The starting design was a 64-residue minibinder that lay with its second strand paired along a strand of the target, a DUF3022 domain-containing protein. Its second helix rested against the neighbouring sheet and loops, while its first strand faced a target helix. The structures and binding changes alike came from a model's prediction of each interface, not from measurement.

The target sequence was: MNTFDFDQRIEEIQLAVADIFESPKRPAVSLIDEGETVIIQLSWVVESHRDTSLDARCAVTLRFARAQLERYARLDTARRRMIQQRIRERVRERFAARETPPAIQGDCSVEIVMDDSEFETPEGFL

The binder began as: GRIFIVRLTFIDSKGRRIIYTLFLDEDDEDDEDFYIRLRALSKMPDPDEALRLLDELIEEYLRQ

Computed backbone of the complex, before any changes:
């Protein structure tokens, strides 16, 4: 698979995660390609309803093995969308599991290492 | 306003390819200012300095 096609497939994941959380400004999404590891970071702000100077910065760091993304990139559109939804749900679950309100110091950051099982999909028609 | 996507690509001193994707509203004054600053930053010759400044700029932007 050439670099252009691979980058387009990664962009799908970036776009899928970009709208998970409501924020005054749309989130910043970054990709860091380290070769065998690919990192997608999402940053946004959670508003303090009293004072914007009390707004909390949140971040999610998704760590993928390159092989996981190469597997994803070879799948058809329907299966890629299934994986996108799994990633979205994983992010929501990890953030929701945090019961402590965001601390001023950014206790609103999580890192998720993607498991190979998240990239398994059914055979046959969907 | 219409939302448009800005992508900036860097190769840092460690050889990592770094791509930022940002979603801007063309009718938002703060987003227009941010875009102007992003454009200036993308022209810097030193990618490590550009990335450092970009991180600071994004922090400022998101808190608006």
């Amino acid at each position: 698979m050439n670099t252009f096609d691979f980058d387009q497939r990664i962009e799908e994941i970036q776009l899928a995660v970009a709208d998970i959380f409501e924020s005054p400004k749309r989130p910043a999404v970054s990709l860091i390609d380290e070769g065998e590891t690919v990192i997608i970071q999402l940053s946004w702000v959670v508003e303090s309803h009293r004072d914007t100077s009390l707004d909390a910065r949140c971040a999610v760091t998704l760590r993928f093995a390159r092989a996981q993304l190469e597997r994803y990139a070879r799948l058809d559109t329907a299966r890629r969308r299934m994986i996108q939804q799994r990633i979205r749900e994983r992010v929501r679950e990890r953030f929701a599991a945090r019961e402590t309100p965001p601390a001023i110091q950014g206790d609103c950051s999580v890192e998720i290492v993607m498991d190979d099982s998240e990239f398994e999909t059914p055979e046959g028609f969907l | 306003g219409r939302i448009f996507i800005v992508r900036l690509t860097f190769i840092d001193s460690k050889g990592r390819r770094i791509i930022y994707t940002l979603f801007l509203d063309e009718d938002d004054e703060d987003d227009e200012d941010f875009y102007i600053r992003l454009r200036a930053l993308s022209k810097m010759p030193d990618p490590d300095e550009a990335l450092r400044l970009l991180d600071e700029l994004i922090e400022e932007y998101l808190r608006q």

Backbone hydrogen bonds joined binder Arg17, Ile19 and Thr21 to target Asp33, Leu31 and Val29, respectively. Around this seam, binder arginines met target Asp7, Glu11, Asp33 and Glu34, and acidic binder residues met target Lys25 and Arg57. Each variant was compared with the best design so far, the parent sequence.

The first variant put asparagine in place of Leu22, on the binder's pairing strand, and aspartate in place of Glu59, on its second helix. Of parent and variant, the better predicted binder was the parent. Leu22 had rested against target Ala28, whereas asparagine only grazed Ala28 and Pro27, and binder Phe23 lost contact with target Arg26. Asp59 kept the salt bridge to target Arg57. Suspicion fell on the lost hydrophobic packing, though this variant could not separate the mutations.

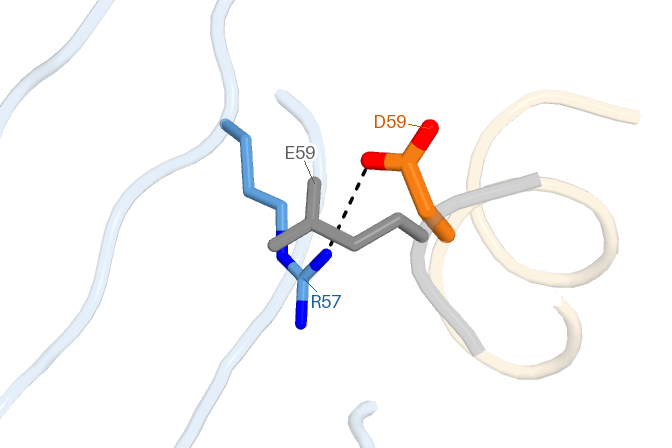
Aspartate in place of binder Glu59 beside target Arg57, with the old side chain gray, the new one orange and the target blue. Each close-up shows one of several predicted models, with close polar atoms joined by dashes; a bond that most other predictions lack is treated as absent in the text.

Next came valine in place of Ile19 together with asparagine in place of Leu22, and predicted binding worsened. Valine preserved the backbone bond and packing with target Leu31. Asparagine again made only glancing contact, and binder Phe23 again parted from target Arg26. A small polar side chain seemed a poor substitute for leucine beside the target's nonpolar Ala28.

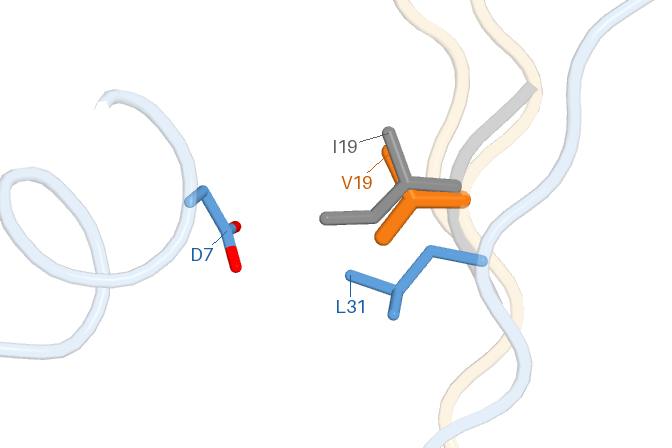
Valine in place of binder Ile19, with target Asp7 and Leu31.

Valine in place of Ile19 was then modelled alone, and it appeared to leave binding unaffected. Both residues are beta-branched and suit a strand, and both made the same contacts with target Leu31. This pointed to Asn22 as the cause of the preceding loss. The parent sequence stayed as it was.

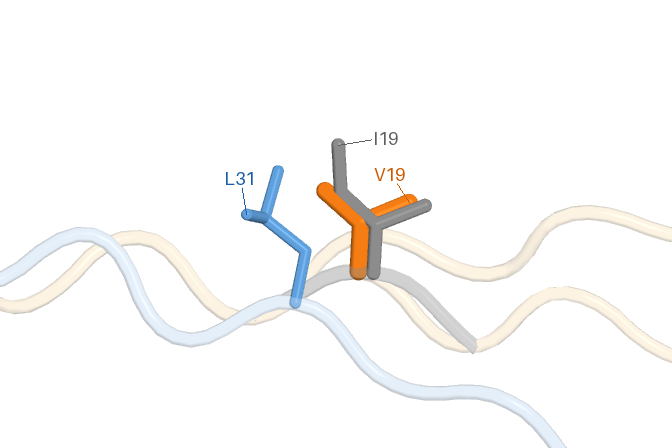
Valine in place of binder Ile19, beside target Leu31.

By the prediction, aspartate in place of Glu59 on its own boosted binding. Both acids lay against target Arg57 and formed a salt bridge with it, so the contacts did not explain the gain; perhaps the shorter chain held its charge in place with less flexibility. This also implicated Asn22 in the first variant. Asp59 was carried forward into the parent sequence.

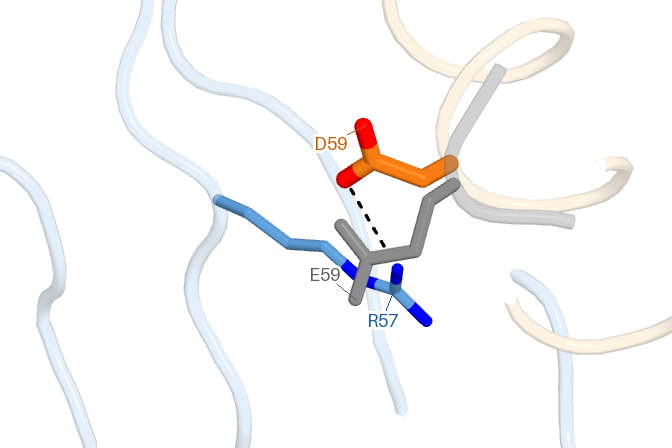
Aspartate in place of binder Glu59, beside target Arg57.

For valine in place of Ile19 on this new parent, predicted binding was flat. The backbone bond and packing with target Leu31 survived, suggesting that isoleucine's extra carbon contributed little. Ile19 stayed.

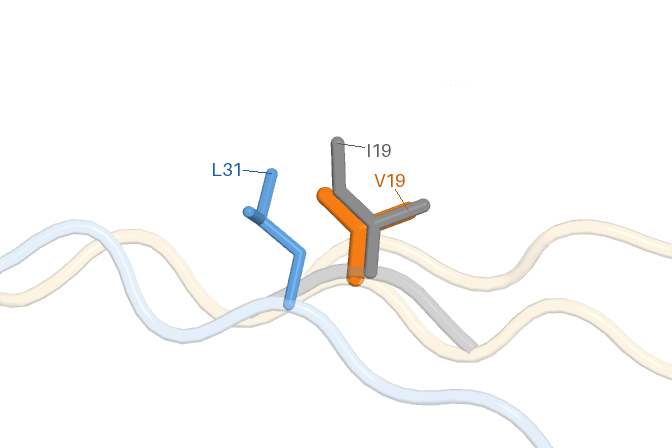
Target Leu31 alongside valine in place of binder Ile19.

With proline in place of Thr9, on the binder's first strand, and glutamate in place of Asp33, on its first helix, recognition of the target was expected to continue unaltered. Neither position had a steady target contact before or after. Proline often disrupts strands, but this pair showed no net cost, and neither mutation was kept.

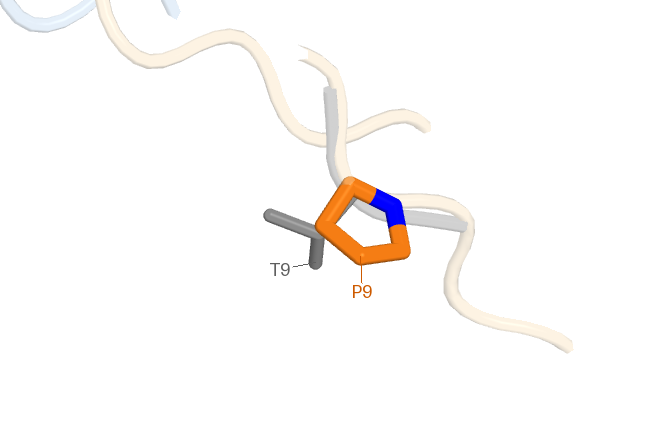
Proline in place of binder Thr9, with no target residue near enough to draw.

Between the parent sequence and a variant with leucine in place of Ile5 and tyrosine in place of Gln64, the prediction favored the parent. On the first strand, Ile5 had brushed target Leu15, and leucine brushed Glu11 as well. At the binder's tail, tyrosine settled against target Lys25, where glutamine had only skimmed Pro24 and Lys25. The added contact did not explain the loss, and neither mutation could be singled out.

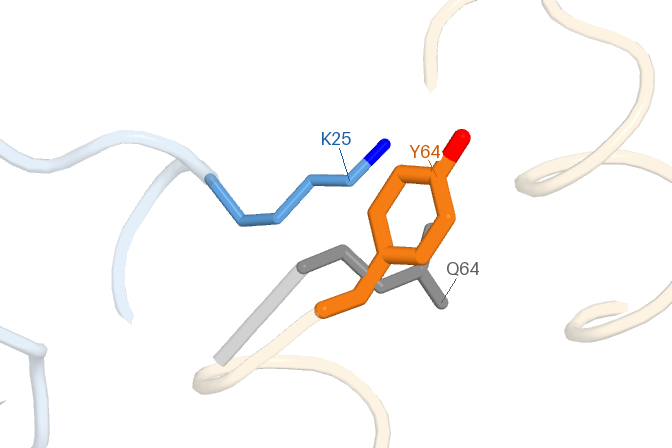
Tyrosine in place of binder Gln64, beside target Lys25.

The next mutation was valine in place of Tyr20, on the pairing strand, and computed binding worsened. Tyrosine had covered target Ser30, while valine scarcely reached Ser30 or Val29. New contacts appeared from binder Arg7, Thr21 and Leu62 to target Gln14, Val29 and Pro27, respectively, but apparently did not make up for the loosened hold on that serine.

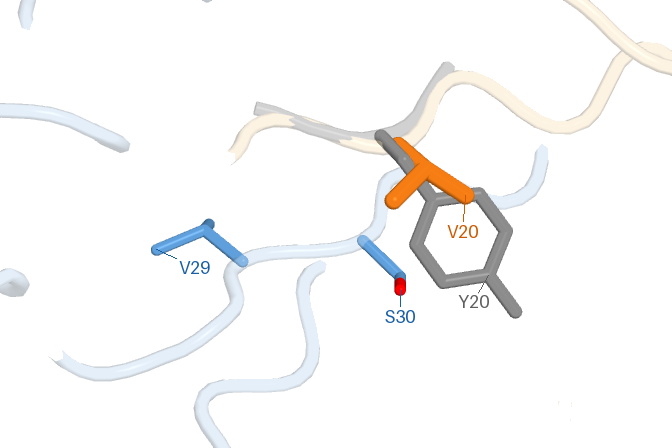
Valine in place of binder Tyr20, with target Val29 and Ser30.

Glutamate in place of Asp25 was modelled together with serine in place of Asp59, and the pair appeared to impair binding. Binder position 25 had no lasting target contact in either form. Ser59 hydrogen-bonded to target Arg57 but gave up the salt bridge and packing. Binder Asp55 gained a backbone hydrogen bond with that arginine, and binder Leu62 left target Ser43. The missing charge was the likeliest cause, though it was not tested alone.

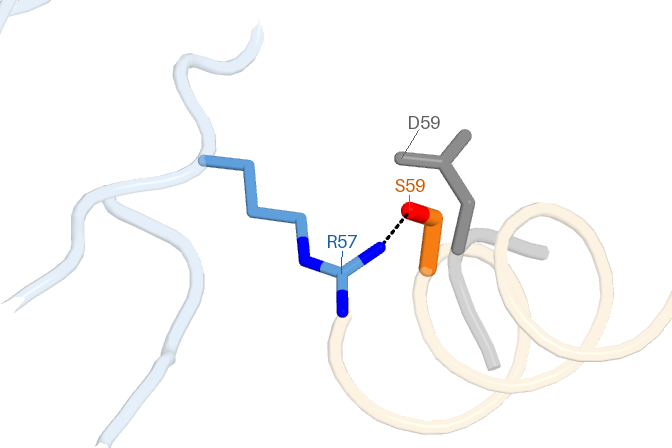
Serine in place of binder Asp59, beside target Arg57.

According to the model, valine in place of Ile18 was neutral. Either side chain on the pairing strand nestled against target Ile32, so the smaller hydrophobic residue seemed sufficient. The parent sequence kept isoleucine.

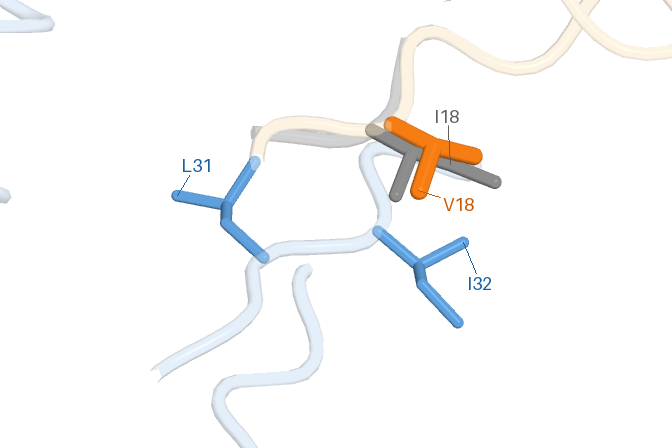
Valine in place of binder Ile18, with target Leu31 and Ile32.

For tyrosine in place of Arg17, predicted binding was sharply down. Arginine had formed salt bridges with target Asp7 and Asp33, and a backbone bond with the latter. Tyrosine lost all of these and merely grazed target Leu31, Ile32 and Asp33. A neutral ring was presumably ill suited to a site between acidic side chains.

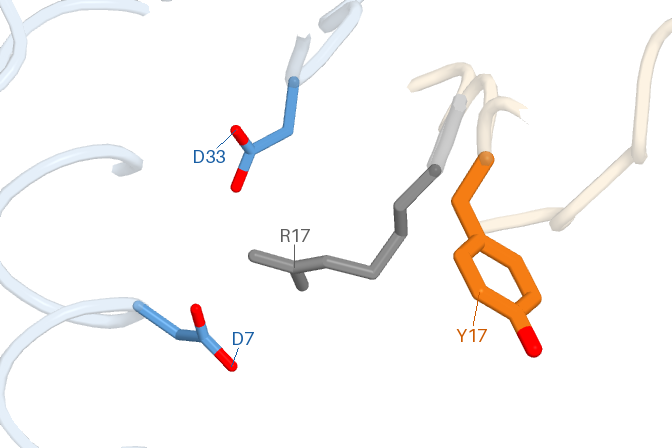
Tyrosine in place of binder Arg17, with target Asp7 and Asp33.

With tyrosine in place of Arg7 and tyrosine in place of Phe23, recognition of the target was predicted to improve. On the first strand, Tyr7 exchanged a salt bridge with target Glu11 for a hydrogen bond and packing against the same residue. On the pairing strand, Tyr23 kept contact with target Leu15 and Arg26 but not Ala18. Rings bearing hydroxyls may have suited this partly polar surface, although neither mutation could take the credit alone. Both entered the parent sequence.

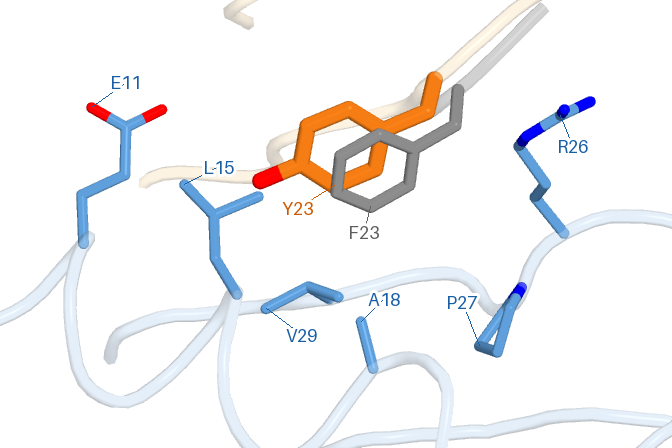
Tyrosine in place of binder Phe23, among target Glu11, Leu15, Ala18 and Arg26.

Of this parent and a variant with valine in place of Ile19, neither was the better predicted binder. The contacts with target Leu31 held once more. Nearby, binder Tyr23 gained a hydrogen bond to target Glu11 as binder Tyr7 lost its packing there, with no evident net effect. Valine was not adopted.

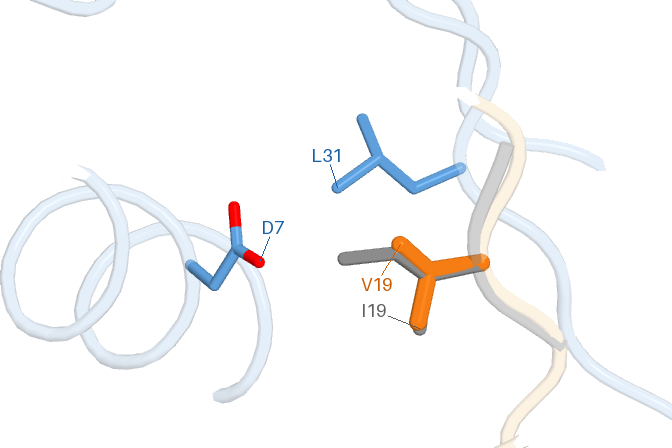
Target Asp7 and Leu31 near valine in place of binder Ile19.

Then came asparagine in place of Tyr20 with glutamine in place of Asp30, and predicted binding held. Asn20 hydrogen-bonded to target Ser30, which may explain why it was tolerated where valine was not. Gln30, on the first helix, lost the salt bridge to target Lys25, while binder Gln64 came to rest on that lysine. Binder Leu22 and Leu62 also lost contact with target Ala28 and Val45, respectively. The parent sequence was retained.

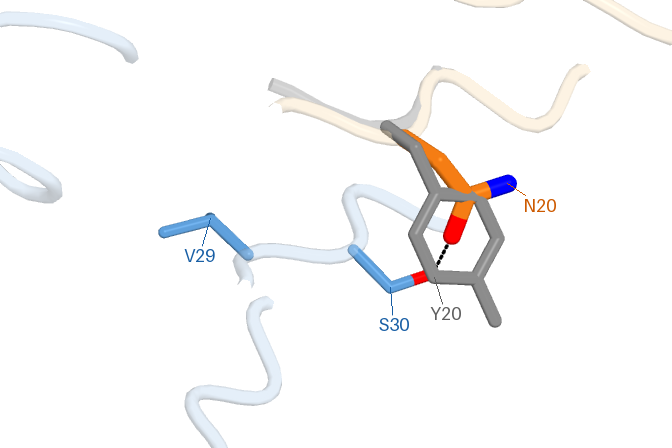
Asparagine in place of binder Tyr20, with target Val29 and Ser30.

Tyrosine in place of Arg17 was modelled on the current parent, and it appeared to impair binding severely. This time the backbone bond to target Asp33 survived, but the salt bridges vanished, and binder Tyr7 lost its packing against target Glu11. A large loss with the strand still paired argued that arginine's charge was what mattered.

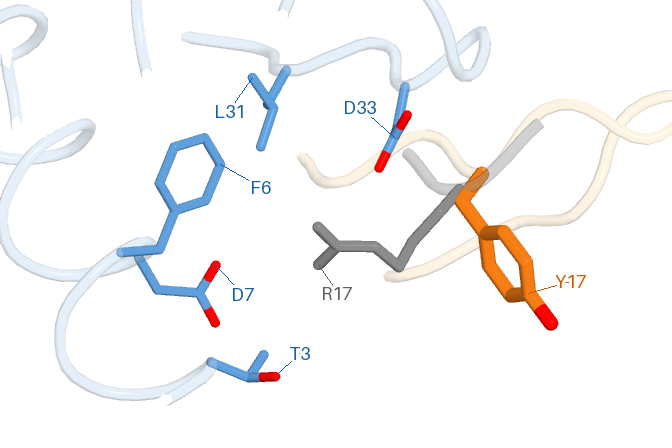
Tyrosine in place of binder Arg17, among target Thr3, Phe6, Asp7, Leu31 and Asp33.

By the prediction, glutamate in place of Ile3 was neutral. This first-strand position traded packing against target Arg26 for a salt bridge with it, while binder Leu62 lost touch with target Val45. Arginine offers both a hydrocarbon stem and a charged tip, so either partner may have served. Ile3 remained.

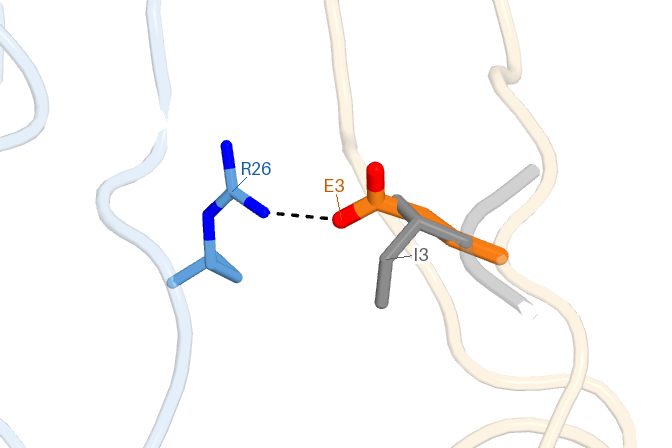
Glutamate in place of binder Ile3, beside target Arg26.

For aspartate in place of Tyr7, computed binding was down. The hydrogen bond and packing with target Glu11 disappeared, leaving no steady contact. Arginine and tyrosine could each reach that glutamate and donate a hydrogen bond, whereas aspartate was probably too short, and carried a repelling charge.

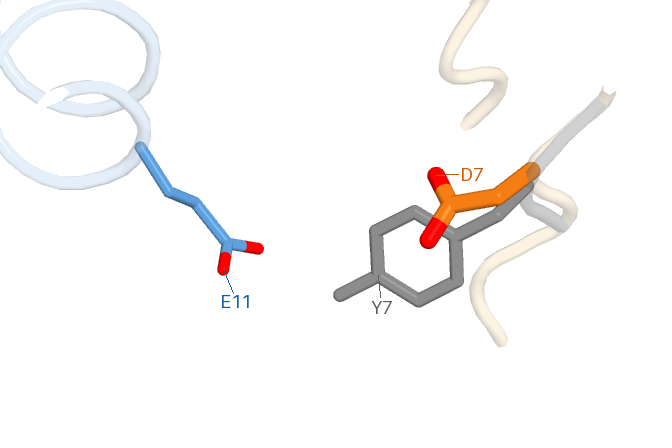
Aspartate in place of binder Tyr7, with target Glu11.

With phenylalanine in place of Tyr61, on the second helix, recognition was predicted to deteriorate greatly. The ring still lay against target Lys25, but binder Ile3 lost contact with target Arg26, and binder Ile58 with target Ala28. The hydroxyl may have helped position this part of the binder, though the residue's own contacts did not explain so large a loss.

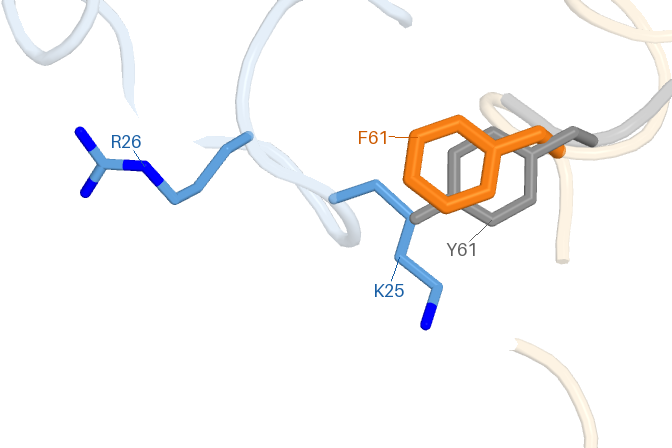
Phenylalanine in place of binder Tyr61, with target Lys25 and Arg26.

Between the parent sequence and a variant with asparagine in place of Asp31, the prediction favored neither. This first-helix position lost its salt bridge to target Lys25, while binder Asp28 and Leu62 gained packing against the lysine. The neighbouring binder acids probably made one charge dispensable. The mutation was not kept.

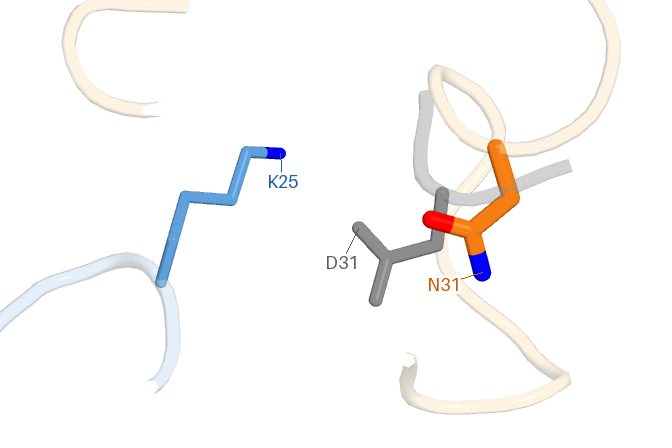
Asparagine in place of binder Asp31, with target Lys25.

The best design overall carried tyrosine in place of Arg7, tyrosine in place of Phe23 and aspartate in place of Glu59. It was predicted to bind far better than the starting design, with a confidently modelled interface.

Its sequence was: GRIFIVYLTFIDSKGRRIIYTLYLDEDDEDDEDFYIRLRALSKMPDPDEALRLLDELIDEYLRQ

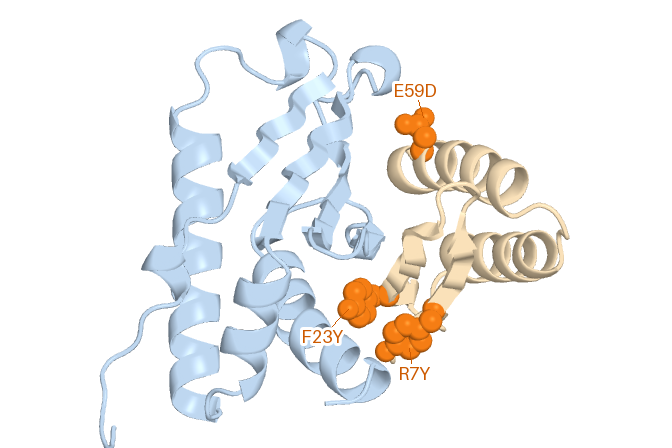
The whole final complex, with the target pale blue, the binder pale orange and the side chains that differ from the start as orange spheres.

What the predictions favored was a binder strand paired with the target from Val29 to Asp33, anchored by arginine at binder position 17 between target Asp7 and Asp33. Along that strand, positions 18 and 19 accepted isoleucine or valine, and position 22 preferred leucine to asparagine. Position 20 seemed to need a side chain that engaged target Ser30, by packing or by a hydrogen bond.

Around the seam, they favored tyrosines together at binder positions 7 and 23, facing target Glu11 and Leu15, aspartate at 59 against target Arg57, and tyrosine, hydroxyl included, at 61 against target Lys25. A single acid near that lysine could be spared. The changes most to be avoided were trading binder Arg17 for a neutral ring and removing the hydroxyl of Tyr61, followed by aspartate at 7, valine at 20, asparagine at 22 and, less certainly, loss of the charge at 59.